Engineer: The target is the putative N-acetyltransferase YjaB from Halomonadaceae.

Target sequence: MIRPAAKEDMPHLVDIWLRASQLAHDFIPAEFWQRRAHDMATRYLPGAETHVLELGGSIIGFAALNGDHLEALFIDPDFQRFGHGTHLMAHAMTCRERITLCVYSRNVRAVSFYRRLGFQSVEDRLEPLSGESETLMAWCRQPNVE

Starting minibinder: MTEEEKKATAIAADQEFAEEGRRQGKELTFTEVAQQIVDFFRRNGAEMTLEEVEMVHLRAALKQ

The predicted pose of the binder on its target:
């Protein structure tokens, strides 16, 4: 079940974000994420258009949008590889004519995931916080060509 | 400064100010570091609000 985030959800979403980010970005010290957790929960995520994936009363992932830009897509590490990211993205795509996003270029799994959904790489650029290359990707809804 | 240049500078400065605080035995909060960045921009004739600095850093932390 995909639903809008409620403010009661924010601590759980931040916990998913913390655990997923620390696993995916082991080259960044853990205190970097922890130092930002409170403000992520109280300031950033409440102001975003956030969609929550819930199974059996448990939140297992979320997607956060800012306009047409996908700011976040996170699945609880314990529930990854079950197609839940695809479910959240399919929902976001029903709500938009186009979506843009950025991922670290070295995250080949994420790049491949978005390509399978119809996203195309637009450009690479340097991400100044990490010094890593990031890839801007875009998807546009195709009109029916009957 | 362009908006892109201000954002990149704000991100780079965060790490520098946080490390300087640790060297002085101070654990600066997220907002305290952001305020130092705002003060830095003001001293150099550029303007970026506290909220803008904080949001740029939080957006960067959501990247996959």
């Amino acid at each position: 079940m995909i639903r809008p985030a409620a403010k009661e959800d924010m601590p759980h979403l931040v916990d998913i974000w913390l655990r997923a980010s620390q696993l995916a970005h082991d080259f960044i010290p853990a205190e970097f994420w922890q130092r930002r957790a409170h403000d992520m929960a109280t300031r950033y995520l409440p102001g975003a258009e956030t969609h929550v994936l819930e199974l059996g009363g448990s939140i297992i992932g979320f997607a956060a949008l800012n306009g047409d830009h996908l700011e976040a897509l996170f699945i609880d590490p314990d529930f990854q590889r079950f197609g839940h990211g695809t479910h959240l993205m399919a929902h976001a795509m029903t709500c938009r004519e186009r979506i843009t996003l950025c991922v670290y270029s070295r995250n080949v799994r994420a790049v491949s995931f978005y390509r399978r959904l119809g996203f195309q790489s637009v450009e690479d650029r340097l991400e100044p916080l990490s010094g890593e290359s990031e890839t801007l990707m875009a998807w546009c809804r195709q009109p029916n060509v009957e | 400064m362009t908006e892109e240049e201000k954002k990149a500078t704000a991100i780079a400065a965060d790490q520098e100010f946080a490390e300087e605080g640790r060297r002085q035995g101070k654990e600066l909060t997220f907002t305290e570091v952001a305020q130092q960045i705002v003060d830095f921009f003001r001293r150099n004739g550029a303007e970026m609000t506290l909220e803008e600095v904080e949001m740029v850093h939080l957006r960067a932390a959501l990247k996959q």

All structures and binding effects here are computed, not measured.

What does V33I/E54Y do? The binder's Val33, in helix 2, grazes target Arg35. Its Glu54, in helix 3, forms a salt bridge with target Arg43 but sits near the like-charged Asp39.

Analyst: The mutant comes out level in the prediction, so the starting design remains the parent. Ile33 rests against Arg35 and Tyr54 against Arg43, while binder Arg22 moves near Arg35, another positive charge. Gains and losses may cancel.

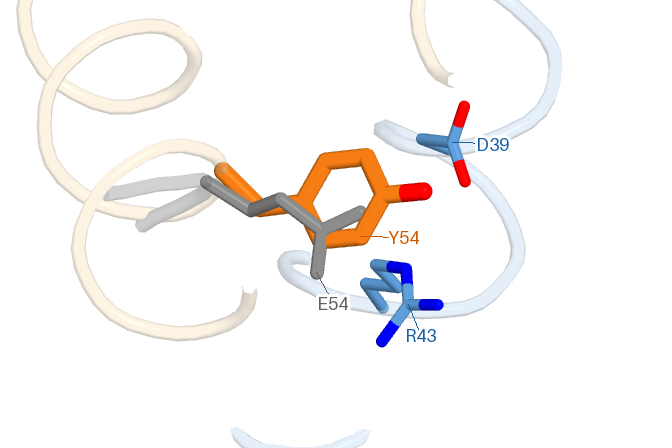
E54Y beside target Asp39 and Arg43, with the old side chain gray, the new one orange and target residues blue. Throughout, dashed lines are the polar contacts of just the one model drawn; the text follows the consensus of the predictions, so the two can differ.

Engineer: And A61R/L62M, in helix 3? Ala61 touches target Trp33 and hydrogen-bonds through the backbone to Trp17. Leu62 nestles among the target's Trp17, Met40, Tyr44, Glu71 and Ala72.

Analyst: It comes out behind, with no reliable placement for the binder. Arginine may be too large here, or flexible methionine may fill the pocket less well.

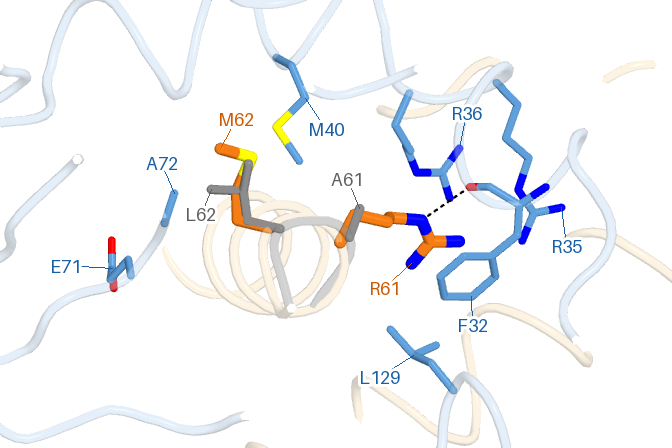
A61R/L62M with nearby target residues, including Phe32, Met40, Glu71 and Ala72.

Engineer: What about D14N/K63M? Asp14, in helix 1, pairs with target Arg35 and Arg36. Lys63, in the tail, forms a salt bridge with target Glu134 and contacts His25, Tyr104 and Glu127.

Analyst: The prediction puts it far behind and leaves its pose uncertain. Both mutations remove a charge that complements the target, so either could be responsible.

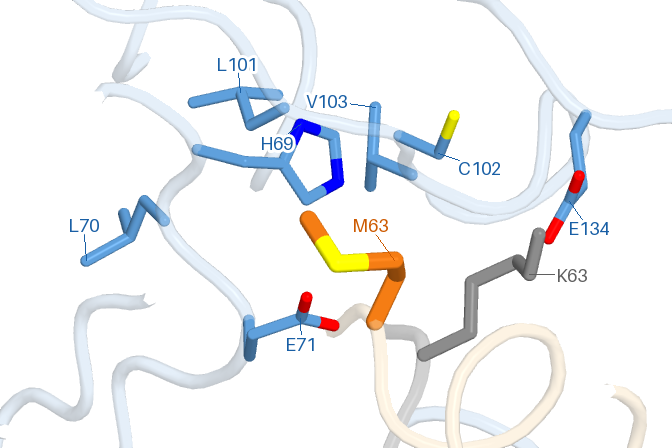
K63M with target residues including Glu71, Val103 and Glu134.

Engineer: In helix 2, Phe30 lies against target Arg36 and Asp39, and Thr31 brushes Asp39 and Arg43. How does F30Y/T31V fare?

Analyst: It falls behind the parent, without a dependable pose. One hydroxyl is added and another removed beside charged target residues, but I can't tell which matters.

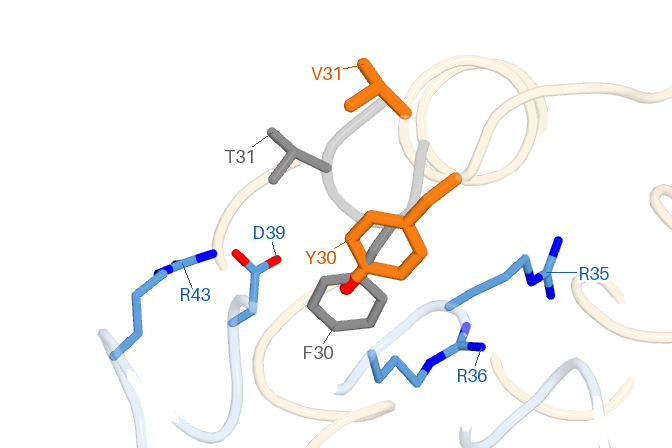
F30Y/T31V beside target Arg35, Arg36, Asp39 and Arg43.

Engineer: Take R42E/L58R. Binder Arg42, in helix 2, has no lasting target contact. Leu58, in helix 3, sits against target Arg36, Asp39, Met40 and Tyr44.

Analyst: This mutant comes out behind, and its placement is unclear. Burying a positive charge near the target's Met40 and Arg36 is plausibly costly, though R42E could also affect the binder's fold.

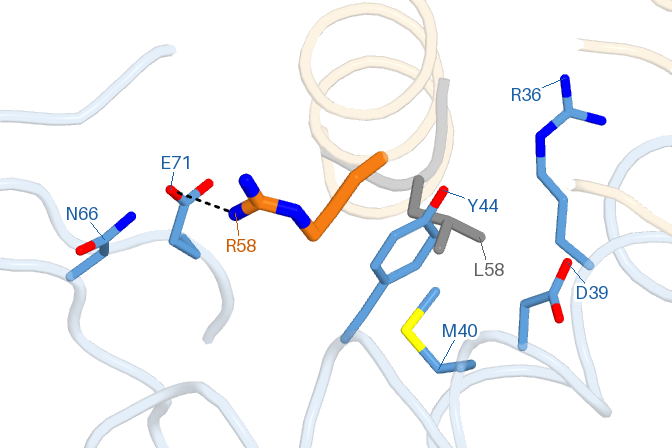
L58R with target residues including Arg36, Asp39, Met40 and Tyr44.

Engineer: E54D/L62V shortens both the glutamate paired with target Arg43 and the leucine beside target Met40 and Tyr44. What happens?

Analyst: It trails in the prediction, with no settled pose. Aspartate keeps the charge with less reach, and valine may underfill the pocket. Both also favor helices less than the residues they replace.

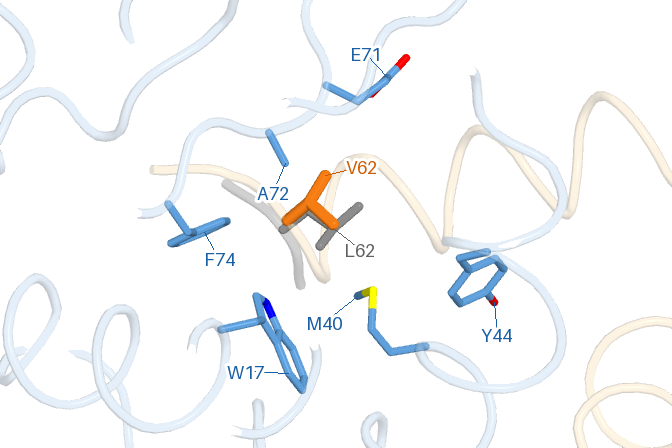
L62V among target Trp17, Met40, Tyr44, Glu71, Ala72 and Phe74.

Engineer: How about E54Y/H57L? Glu54 lies between target Asp39 and Arg43, and His57, also in helix 3, only skims target Arg36.

Analyst: It comes out far ahead and becomes the parent. Tyr54 lies against Arg43, and Leu57 still only skims Arg36. Tyrosine removes the repulsion from Asp39 and offers a ring that suits arginine, while leucine may steady the helix. Since E54Y with V33I makes no difference, tyrosine can't take the credit alone.

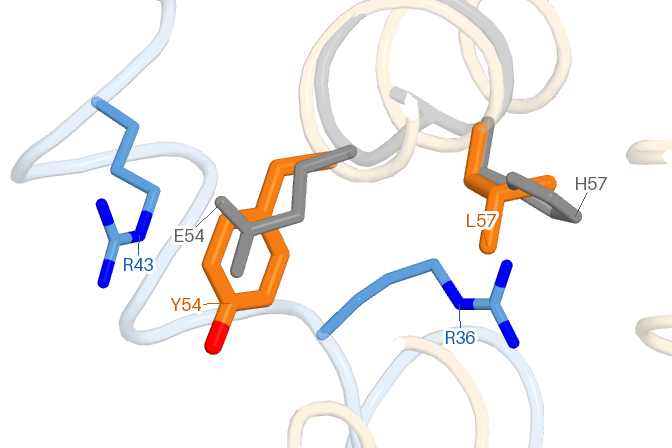
E54Y/H57L beside target Arg36 and Arg43.

Engineer: On that parent, what does A13L/V33I do? Neither Ala13, in helix 1, nor Val33 holds a target contact.

Analyst: The mutant lands far behind. Neither new side chain engages the target, so the contacts don't explain it. Added bulk might disturb the binder's own packing.

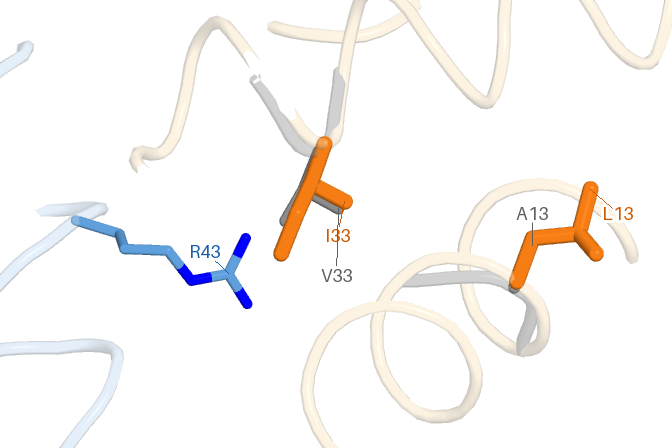
A13L/V33I near target Arg43, with the old binder laid onto the new pose.

Engineer: And V33I/F40Y? Both positions are in helix 2, without steady contact with the target.

Analyst: That also comes out far behind, and the pose is unresolved. If binder Phe40 faces the core, a buried hydroxyl could be unfavorable, but that is conjecture.

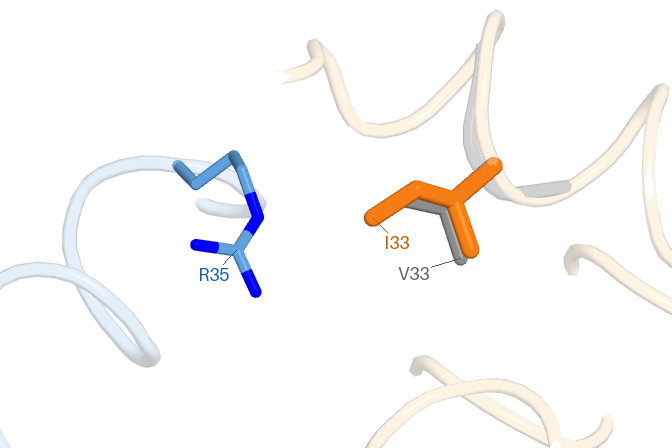
V33I near target Arg35, with the mutant laid onto the parent's pose.

Engineer: Consider T29D/M55D. Thr29, in the loop before helix 2, grazes target Arg35. Met55, in helix 3, leans on target Arg43 and Tyr44.

Analyst: The prediction has it well behind. Neither aspartate keeps a target contact, despite the nearby arginines. Binder Arg22 gains a salt bridge to target Glu31, and Leu57 a backbone hydrogen bond to target Arg36. These apparently don't compensate, perhaps because methionine's nonpolar cover over Tyr44 is lost.

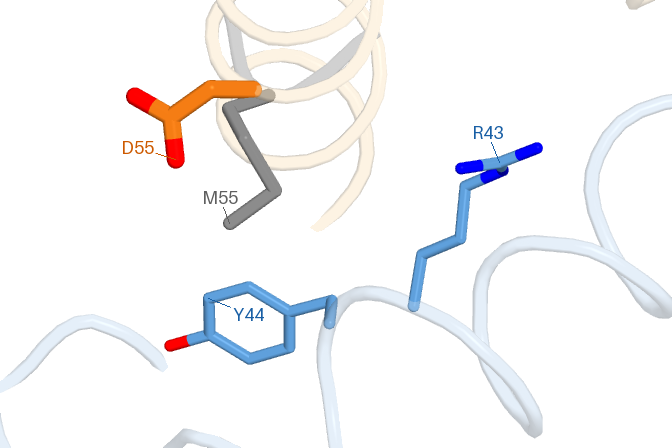
M55D beside target Arg43 and Tyr44.

Engineer: What of R22E/Q64L? Arg22, in helix 1, has no stable target partner in this parent. The terminal Gln64 touches target Val103, hydrogen-bonds to Tyr114 and pairs backbone to backbone with Tyr104.

Analyst: It drops far behind, with no trustworthy pose. Leucine cannot make glutamine's side-chain hydrogen bonds, a likely cost, though the charge reversal may contribute.

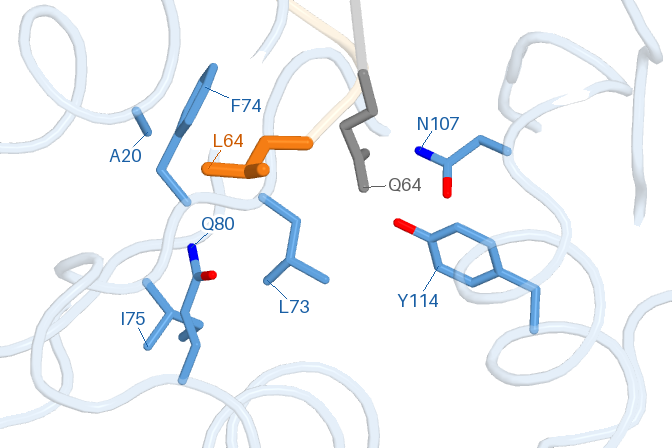
Q64L with target residues including Leu73, Phe74 and Tyr114.

Engineer: And D14Q/L62Y? Asp14 now pairs with target Arg36, and Leu62 sits among target Met40, Tyr44, Glu71 and Ala72.

Analyst: This one comes out far behind, its position undetermined. Glutamine gives up the charge pairing, and tyrosine may crowd the pocket.

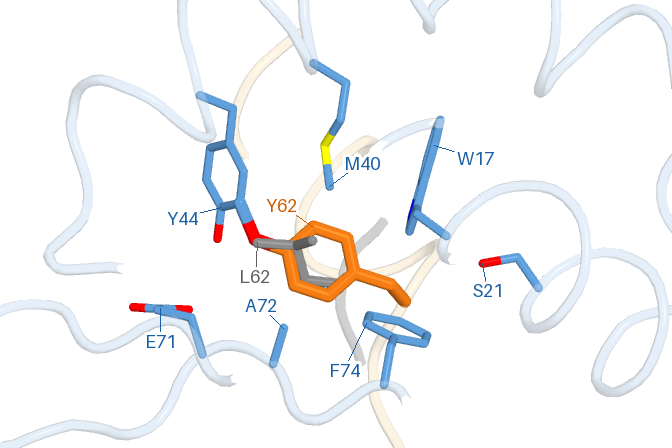
L62Y with target residues including Trp17, Met40, Tyr44 and Ala72.

Engineer: T9I/A13L changes helix 1 residues that make no regular target contact. How does it do?

Analyst: It falls a long way behind, and the binder can't be placed reliably. No lost contact at either position explains that, though larger nonpolar side chains could alter how the helices fit together.

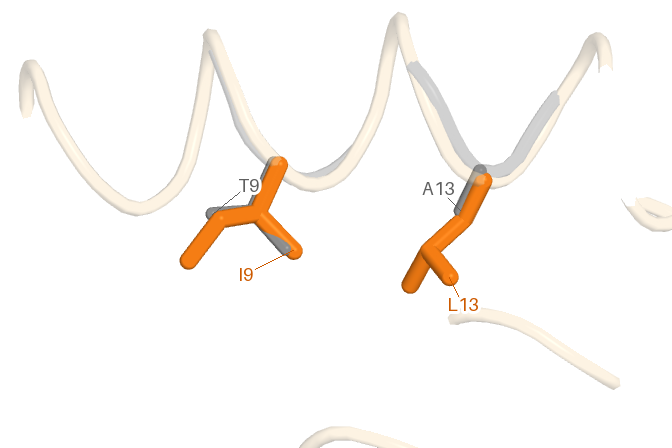
T9I/A13L with the mutant laid onto the parent's pose and no target residue close enough to draw.

Engineer: What about A8R/L58F? Ala8, in helix 1, touches target Pro128. Leu58 covers target Arg36, Asp39, Met40 and Tyr44.

Analyst: The mutant is far behind in the prediction. Arg8 still touches Pro128, while Phe58 trades Arg36 for Arg43. Binder Arg59 loses target Tyr44, and Arg22 gains a salt bridge with target Glu31. The ring may nudge helix 3 out of place, though A8R could share the blame.

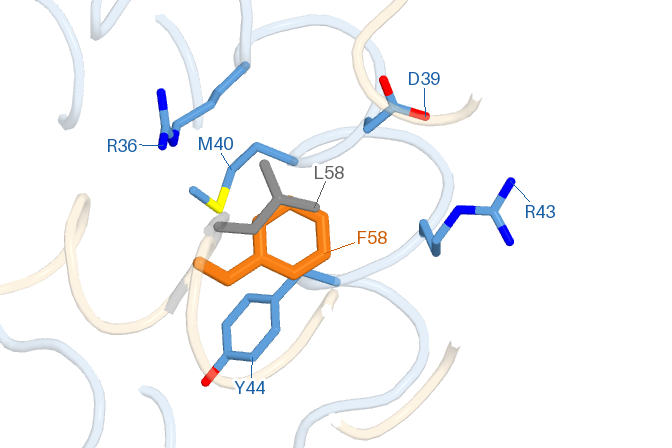
L58F among target Arg36, Asp39, Met40, Arg43 and Tyr44.

Engineer: And L57W/Q64Y? Leu57 brushes target Arg36, while Gln64 bonds to target Tyr104 and Tyr114.

Analyst: It comes out far behind, with no clear binding pose. Either large ring may be hard to fit, and tyrosine lacks glutamine's hydrogen-bonding amide.

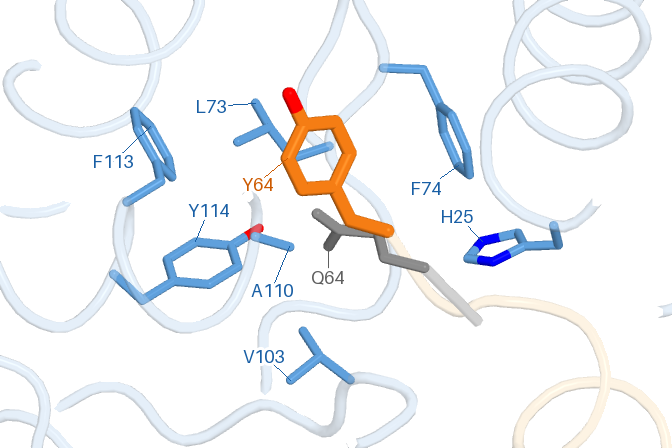
Q64Y with target residues including His25, Val103, Phe113 and Tyr114.

Engineer: K63R/Q64N keeps the tail's charge and amide. Lys63 pairs with target Glu134 and lies along Val103, Tyr104 and Glu127, and Gln64 reaches Tyr114. What is the result?

Analyst: The prediction places it far behind and offers no firm pose. Shape probably matters as well as chemistry, since arginine has a broader tip and asparagine a shorter reach.

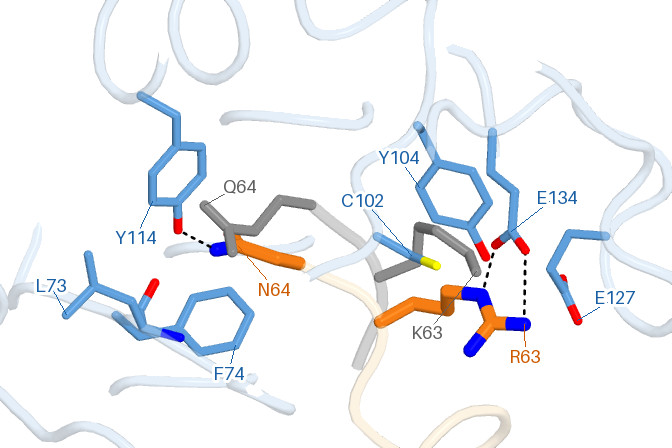
K63R/Q64N with target residues including Tyr104, Tyr114, Glu127 and Glu134.

Engineer: How does F30L/A60P fare? Phe30 rests against target Arg35, Arg36 and Asp39. Ala60, late in helix 3, grazes target Leu129.

Analyst: It comes out behind. Leu30 no longer reaches Arg35. Pro60 touches target Phe32, Glu127 and Leu129 and makes a backbone hydrogen bond with Tyr104, while binder Thr31 and Tyr54 bond to target Asp39. However, binder Ala8, Leu58 and Lys63 lose target Pro128, Tyr44 and Glu127, respectively. Proline may distort the helix end, so that new contacts displace more useful ones.

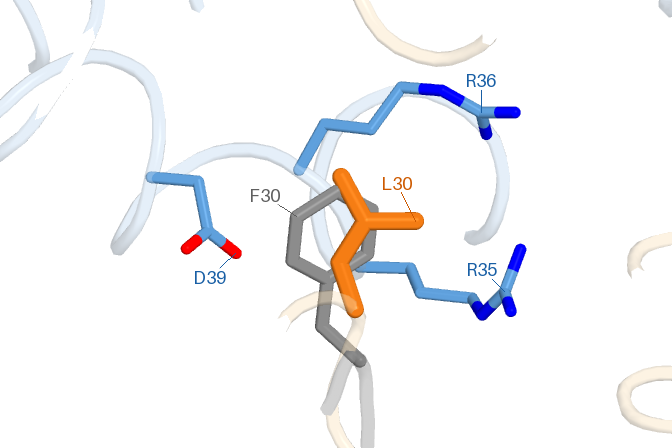
F30L beside target Arg35, Arg36 and Asp39.

Engineer: And V33I/V56A? Neither Val33 nor Val56, in helix 3, has a persistent target contact in the parent.

Analyst: This mutant comes out far ahead, and both mutations join the parent. Ile33 meets target Arg35, while Ala56 makes no steady contact. The binder's Leu28 gains a backbone hydrogen bond with Arg35, its Arg22 pairs with target Glu31, and its Gln15 shifts from target Leu129 to Phe32. Alanine favors helices and may let the bundle settle differently. V33I also appears in level and losing mutants, so any benefit seems to depend on its partner.

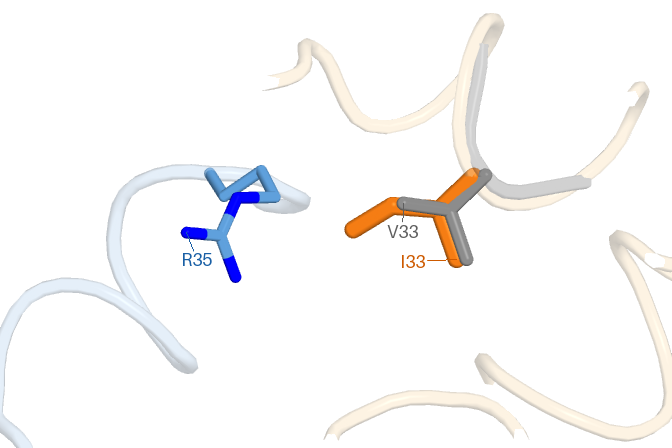
V33I beside target Arg35.

Engineer: What does A13L/E27S do there? Ala13 makes no steady target contact, and Glu27, in the loop before helix 2, forms a salt bridge with target Arg35.

Analyst: It slips behind the parent. Neither new residue holds on to the target, although binder Gln15 regains target Leu129. The lost salt bridge is a plausible cause, but every mutant carrying A13L comes out behind.

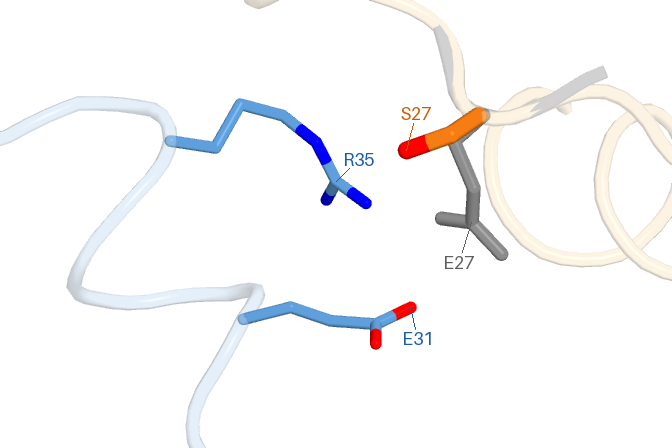
E27S near target Glu31 and Arg35.

Engineer: Which design is best overall?

Analyst: The one carrying V33I/E54Y/V56A/H57L. It comes out far ahead of the start, with a confidently predicted interface.

Final sequence: MTEEEKKATAIAADQEFAEEGRRQGKELTFTEIAQQIVDFFRRNGAEMTLEEVYMALLRAALKQ

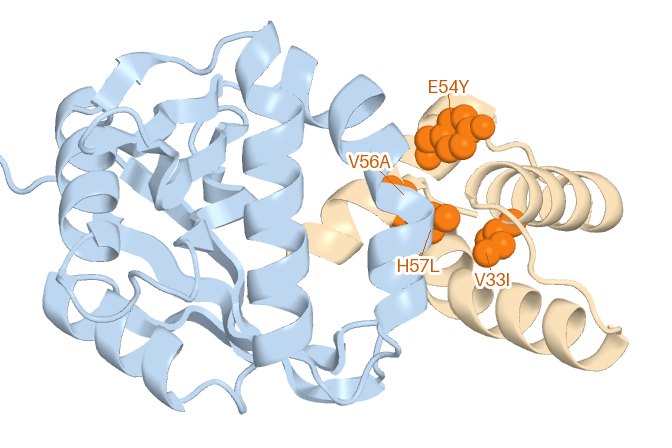
The final complex, with the target pale blue, the binder pale orange and side chains that differ from the start as orange spheres.

Engineer: So what does this target want from a binder?

Analyst: The predictions favor nonpolar side chains along helix 3, with Met55, Leu58 and Leu62 covering the target's Met40 and Tyr44 patch, and a small Ala61 beside them. Binder Arg59 pairs with target Glu71 at its edge. In the tail, they favor Lys63 for target Glu134 and Gln64 for target Tyr104 and Tyr114.

The target's arginines appear to suit both acids and rings or nonpolar chains. Binder Asp14, Glu27 and Glu51 pair with Arg36, Arg35 and Arg43, respectively. Binder Phe30 and Ile33 lie against Arg35, and Tyr54 against Arg43. On helix 1, Ala8, Ile11 and Ala12 cover target Pro128. Leu57 and Ala56 accompany the gains with little direct contact, perhaps by supporting the fold.

The predictions discourage charges at binder positions 55 and 58, resizing Leu58 or Leu62, altering the tail, removing salt bridges, and placing leucine at 13 or proline at 60. Because every mutant changes two residues, these preferences are inferences from pairs.